Q: The target is the DNA-binding protein Ta0052.

Target sequence: MDDDEELERIRRQQLESMQRQAMQEQMREEQEKQREAERARRQQILRQILDPSARERLNNVRLVRPDLADNVENQLIQLASMGRINRMLSERDIIDILSKLTENKREPKIERRSK

Starting minibinder sequence: SSEFEFFYEAARRLGITKEDIARAAARTVLEQARREGIRPPEEFEERLREVMRRQGASERDLELILRELREVLAQ

Predicted structure:
Amino acid sequence: MDDDEELERIRRQQLESMQRQAMQEQMREEQEKQREAERARRQQILRQILDPSARERLNNVRLVRPDLADNVENQLIQLASMGRINRMLSERDIIDILSKLTENKREPKIERRSK
Amino acid sequence: SSEFEFFYEAARRLGITKEDIARAAARTVLEQARREGIRPPEEFEERLREVMRRQGASERDLELILRELREVLAQ
């Protein structure tokens, strides 16, 4: 092979690699935009169904127990998307939900049998 | 009791049924799996069925919830 053919092949490989990287970057940016849009939609739903004191309570719980706050928010978002939350939730509603979840940490069923 | 029963006890004053909570839980699990790129296997449907039966969902409620699950998976 002469040197001109070798240089041409190397340049083509570099161009193809750059094109692949650009396409991967574009796909990554598109996925990130979709995730941001979903996060914004979820925040909008929460603002529609939670009054300010309820949101503050969940934010305080998130600082200490982020998995618990996530679980409650996910449930509320899905219920709202299903049209099952037709009124604004108060701090009282959130406290009731959180107290039952934190007060009864994996209590077994009453009918549990010892072996 | 389960987190499902505790959430339902708190949420029933809002007019939310056990079916609603079960459907919401199924949607949450599916959304997480799709977000992570994991396709739910048939084991996923069987596990959801077992959890919902343990939480007192009727067979009619289970059939409805599984139909919702399959519709979400087809999107």
């Amino acid at each position: 092979m002469d040197d001109d053919e070798e240089l041409e092949r190397i340049r083509r490989q570099q161009l193809e690699s750059m094109q692949r990287q650009a396409m991967q970057e574009q796909m990554r940016e598109e996925q990130e935009k979709q995730r941001e849009a979903e996060r914004a939609r979820r925040q909008q739903i929460l603002r529609q169904i939670l009054d300010p004191s309820a949101r503050e309570r969940l934010n305080n719980v998130r600082l200490v127990r982020p998995d618990l706050a996530d679980n409650v928010e996910n449930q509320l978002i899905q219920l709202a998307s299903m049209g099952r939350i037709n009124r604004m939730l108060s701090e009282r509603d959130i406290i009731d939900i959180l107290s039952k979840l934190t007060e009864n940490k994996r209590e077994p069923k009453i009918e549990r049998r010892s072996k | 009791s389960s987190e499902f029963e505790f959430f339902y006890e708190a949420a029933r004053r809002l007019g939310i049924t056990k079916e609603d909570i079960a459907r919401a839980a199924a949607r949450t699990v599916l959304e997480q799996a799709r977000r992570e790129g994991i396709r739910p296997p048939e084991e996923f449907e069987e596990r959801l069925r077992e959890v919902m039966r343990r939480q007192g969902a009727s067979e009619r409620d289970l059939e409805l919830i599984l139909r919702e699950l399959r519709e979400v998976l087809a999107q």

A: All the structures and binding outcomes discussed here are computed, not measured.

Q: The first design carries E3F, in the binder's first helix. How does it compare with the start?

A: Predicted affinity is far higher. Glutamate at this position touches only the target's L101. Phenylalanine keeps that contact and also reaches L68, N71, V72 and Q75 along a target helix. The leucines and valine offer a nonpolar surface, which probably suits a broad aromatic ring much better than a charged carboxylate. The E3F design becomes the current lead.

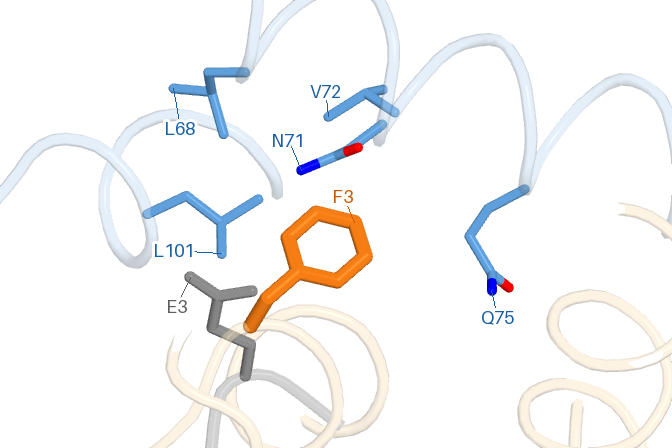
Close-up of E3F with the old side chain in gray, the new one in orange, and target residues L68, N71, V72, Q75 and L101 in blue. Dashes in these pictures mark polar contacts in a single prediction; the text follows the consensus of the predictions, so the two can differ.

Q: What happens with D20M, in the binder's second helix?

A: Computed binding goes down. The binder's D20 lies against the target's R84 and forms a salt bridge with it. Methionine still touches that arginine but has no charge to pair with it, so the missing salt bridge is the likely cost. D20 stays.

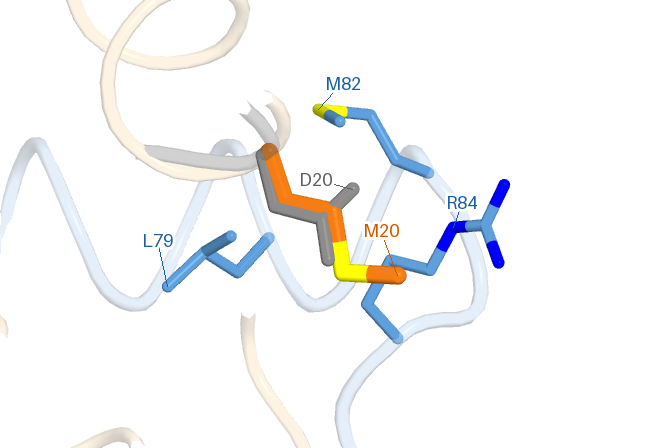
D20M is shown with target residues L79, M82 and R84.

Q: Back at binder position 3, what does F3R do?

A: It scores far below the current lead. The ring's contacts with target residues L68, N71, V72, Q75 and L101 disappear, and the arginine ends up near the target's K105, another positive charge. The mutation seems to pay twice, giving up a nonpolar patch and adding repulsion.

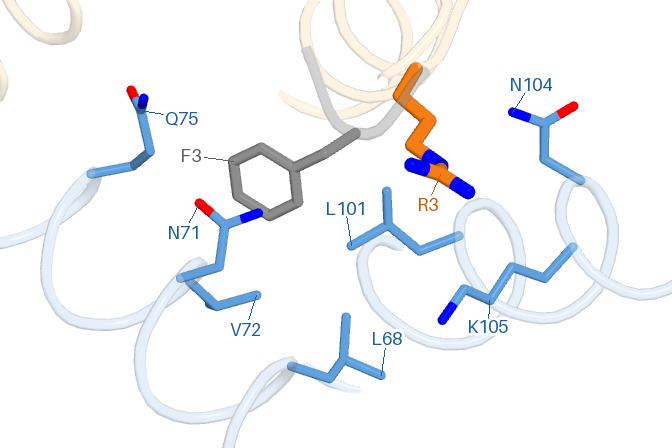
F3R is shown with target residues L68, N71, V72, Q75, L101, N104 and K105.

Q: And F3I, which keeps the position hydrophobic?

A: This design underperforms in silico by a wide margin. Isoleucine only grazes the target's N71, whereas phenylalanine spans the patch from L68 across to L101. Hydrophobicity alone is apparently not enough: a shorter side chain that branches near the backbone probably lacks the ring's reach and flat face. F3 is kept.

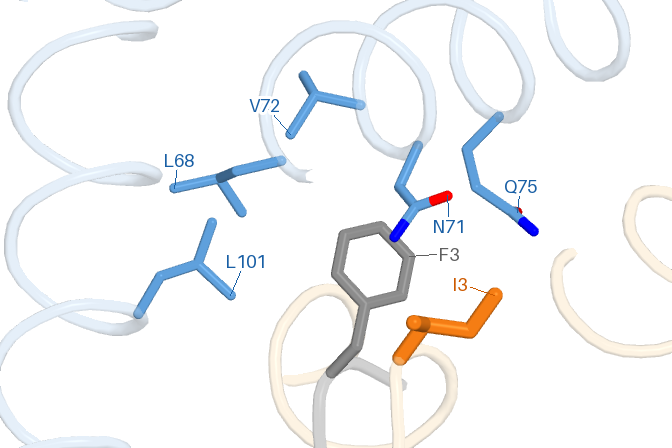
F3I is shown with target residues L68, N71, V72, Q75 and L101.

Q: One turn along the same binder helix, how does F7M fare?

A: Predicted affinity is much lower. The binder's F7 rests against the target's Q75, L79 and I97, while methionine makes only glancing contact with Q75 and I97. Other parts of the interface shift too. Binder F3 loses target L101 and binder R35 loses its salt bridge to target E38, although binder R27 gains a hydrogen bond to target S81. This suggests that the rigid ring helps seat the whole binder in a way that flexible methionine does not.

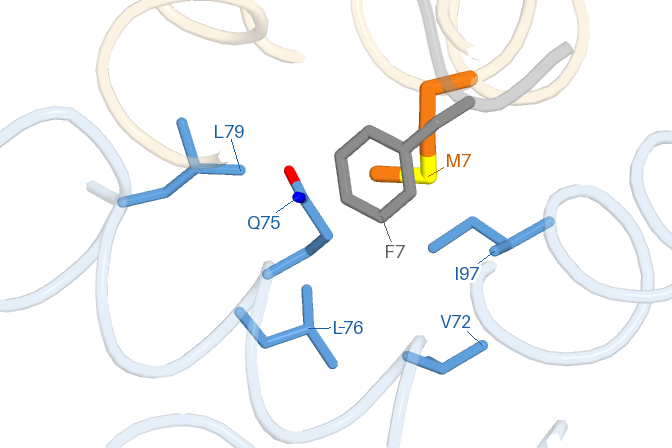
F7M is shown with target residues V72, Q75, L76, L79 and I97.

Q: What about R27Y, in the binder's second helix?

A: It scores about level with the current lead. Arginine lies along the target's Q78 and M82 and hydrogen bonds to Q78. Tyrosine touches both residues without that bond, and a hydrogen bond appears elsewhere between binder Q55 and target N71. Another large side chain can apparently cover this surface about as well. With nothing gained, R27 stays.

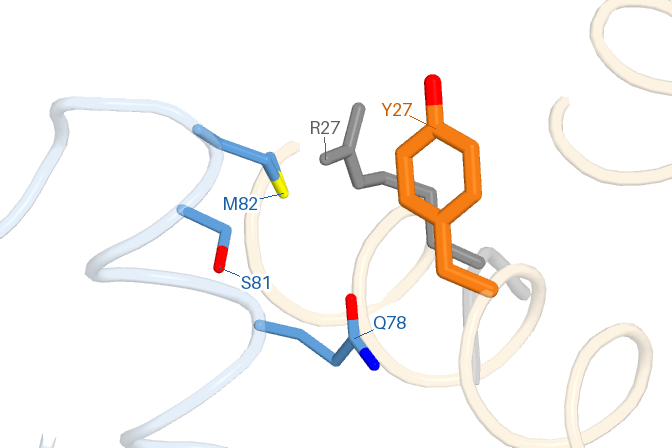
R27Y is shown with target residues Q78, S81 and M82.

Q: E31Q removes a charge further along that helix. What is the result?

A: Computed binding is essentially unchanged. Glutamate and glutamine each hydrogen bond to the target's Q78, and the bond from binder Q55 to target N71 shows up here as well. Since the side chain of Q78 is a neutral amide, its partner probably has no need of a charge. The current lead keeps E31.

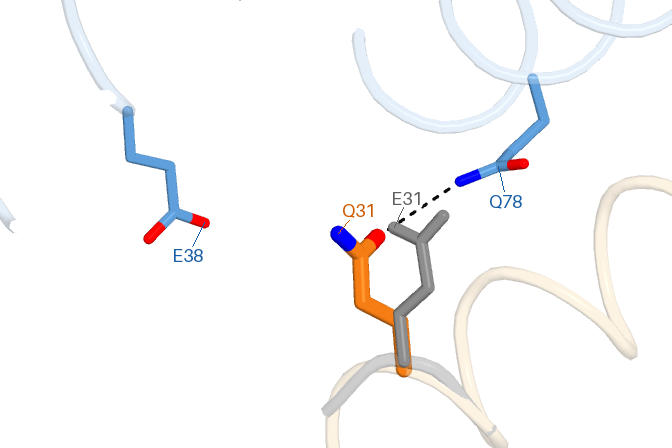
E31Q is shown with target residues E38 and Q78.

Q: How does the design with R27A do?

A: It underperforms the current lead in silico. Alanine still touches the target's Q78, but it loses the hydrogen bond to that residue and the contact with target M82. Tyrosine also lacks the hydrogen bond and holds level, so the likelier cause is that alanine is too small to reach M82. The mutation is dropped.

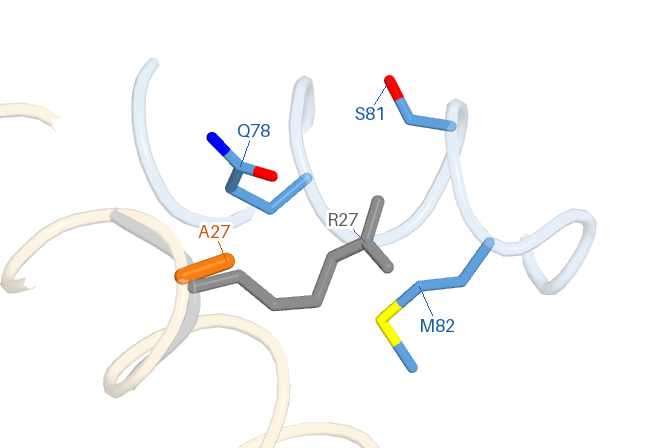
R27A is shown with target residues Q78, S81 and M82.

Q: What does I21V do in the binder's second helix?

A: Predicted affinity is higher. Isoleucine and valine both hydrogen bond to the target's Q75 through the backbone, so the direct contact is the same. Binder Q55 gains its hydrogen bond to target N71, but that also happens with R27Y and E31Q, which bring no benefit. The contacts therefore don't clearly explain the gain. This design, carrying E3F and I21V, is now the current lead.

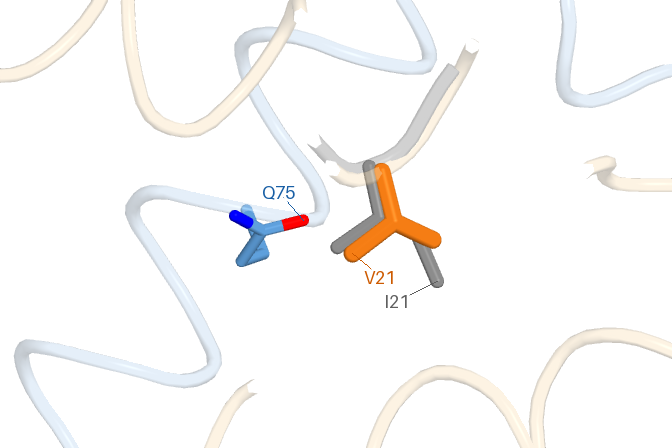
I21V is shown with target residue Q75.

Q: And R13Y, toward the end of the binder's first helix?

A: Computed binding drops sharply. In the current lead, R13 forms a salt bridge with the target's D96. With tyrosine, the binder has no reliable placement on the target, so there are no new contacts to interpret. A plausible reading is that a neutral aromatic ring is a poor substitute for a positive charge beside this acidic residue. R13 stays.

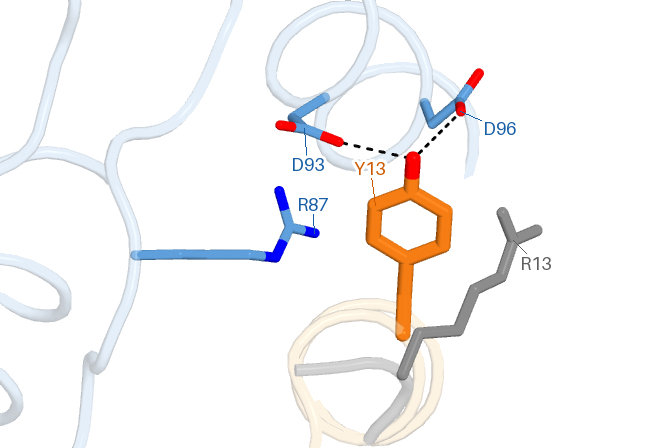
R13Y is shown with target residues R87, D93 and D96.

Q: Returning to binder position 7, how does F7L compare?

A: It scores far below the current lead, where F7 nestles among the target's V72, Q75, L76, L79 and I97. The leucine design yields no trustworthy arrangement of the complex. Leucine and methionine are both hydrophobic and both fall well short, which suggests that this site depends on the size and shape of the ring.

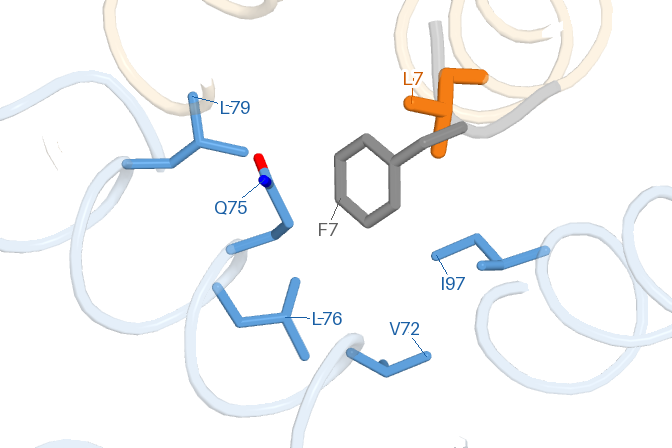
F7L is shown with target residues V72, Q75, L76, L79 and I97.

Q: What about a longer side chain there, with F7R?

A: Predicted affinity is far lower, and how this binder would sit is uncertain. Arginine has length, but in phenylalanine's place it would bring a charge among the target's V72, L76, L79 and I97. Burying a charge without a partner is generally costly, and that may add to the loss of the ring. F7 is kept.

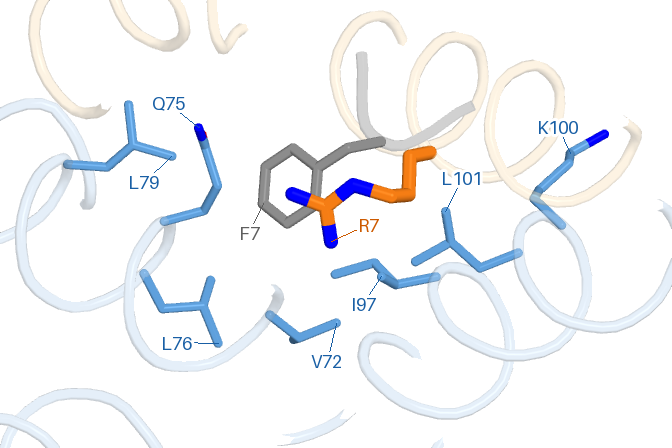
F7R is laid onto the earlier design's pose, with target residues V72, Q75, L76, L79, I97, K100 and L101.

Q: How does D20W fare in the binder's second helix?

A: It underperforms heavily in silico. Tryptophan cannot replace aspartate's salt bridge to the target's R84, and no dependable binding geometry emerges. Methionine removes the same charge with a smaller penalty, so tryptophan's bulk may be a further problem. Both results point to a small acidic residue here, and D20 remains.

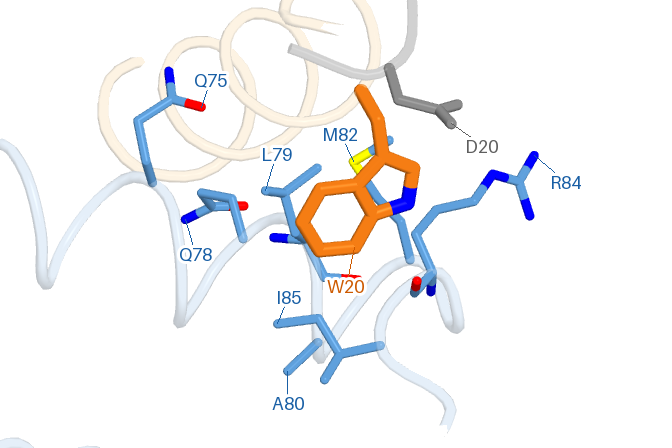
D20W is laid onto the earlier design's pose, with target residues including L79, M82, R84 and I85.

Q: V21T swaps a methyl group for a hydroxyl on the binder. What follows?

A: Computed binding goes down steeply. Valine has its backbone hydrogen bond to the target's Q75, while the threonine design cannot be placed with any certainty. Threonine has the same backbone and nearly the same shape, so polarity is the likely issue, perhaps because this side chain sits in nonpolar surroundings. V21 stays.

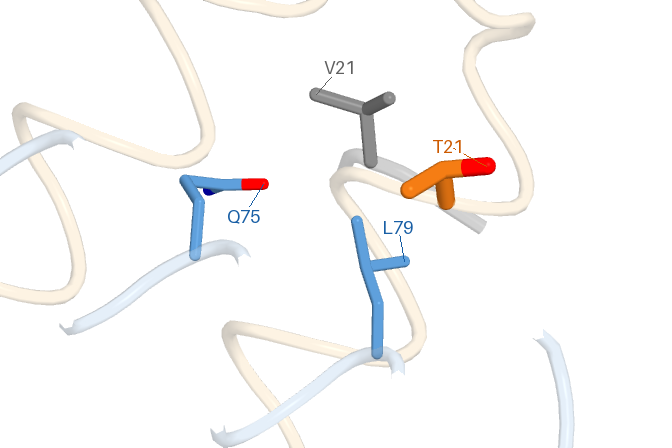
V21T is laid onto the earlier design's pose, with target residues Q75 and L79.

Q: What does P40S do, in a loop of the binder?

A: It outperforms the current lead in silico. Neither proline nor serine makes lasting contact with the target, and the design even loses the hydrogen bonds from binder V21 to target Q75 and from binder Q55 to target N71. The contacts don't account for the gain, though a more flexible loop might let the helices settle differently. P40S joins E3F and I21V in the current lead.

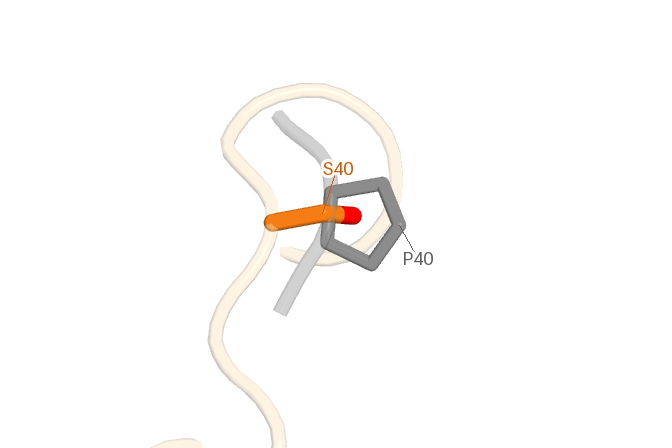
P40S is shown with no target residue near enough to be drawn.

Q: And F6A, in the binder's first helix?

A: Predicted affinity is about the same. Alanine touches the target's K100 and L101, as phenylalanine does, and the backbone of binder A25 gains a hydrogen bond to target Q75. Unlike the rings at binder positions 3 and 7, this one seems to add little. The mutation brings no advantage, so F6 stays.

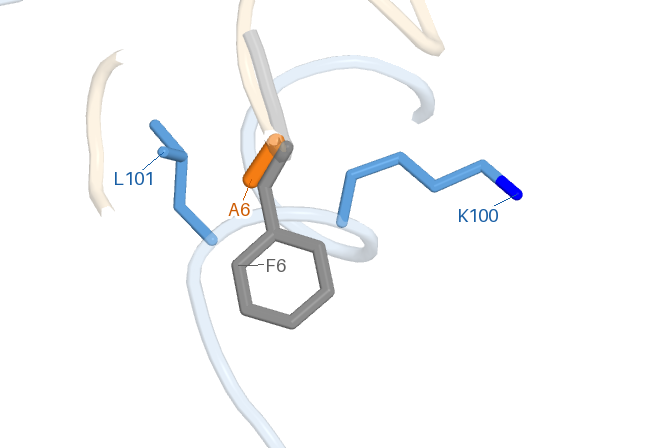
F6A is shown with target residues K100 and L101.

Q: Which design comes out best overall?

A: The one carrying E3F, I21V and P40S. It scores far above the start, and its interface is predicted with confidence.

Final sequence: SSFFEFFYEAARRLGITKEDVARAAARTVLEQARREGIRSPEEFEERLREVMRRQGASERDLELILRELREVLAQ

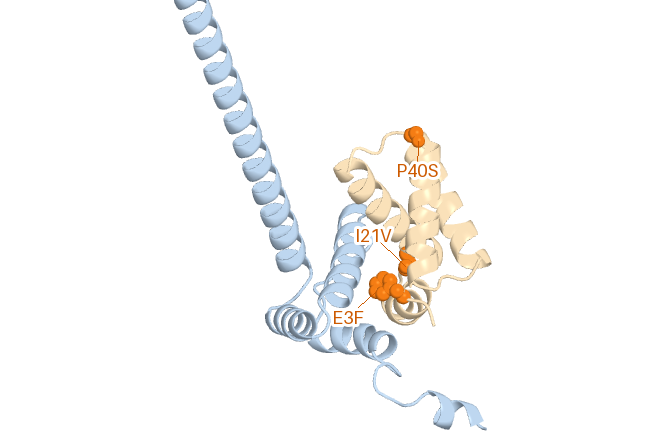
The final complex is shown with the target in pale blue, the binder in pale orange, and the side chains that differ from the start as orange spheres.

Q: What does this target want from a binder?

A: The predictions favor phenylalanine at binder positions 3 and 7, set against a largely nonpolar target surface formed by L68, V72, L76, L79, I97 and L101. Aliphatic or positively charged replacements there sharply lower computed binding, while binder position 6 tolerates alanine.

Around that core, they favor aspartate at binder position 20 to pair with target R84, with methionine and tryptophan best avoided. They also prefer arginine to tyrosine at binder position 13, although its salt bridge to target D96 is not among the final design's contacts. Binder position 27 appears to need a side chain large enough to reach target M82, and position 31 can hydrogen bond to target Q78 with or without a charge.

For reasons the contacts leave open, the predictions also favor serine over proline at binder position 40, and a small nonpolar valine at position 21, where isoleucine scores lower and polar threonine far lower.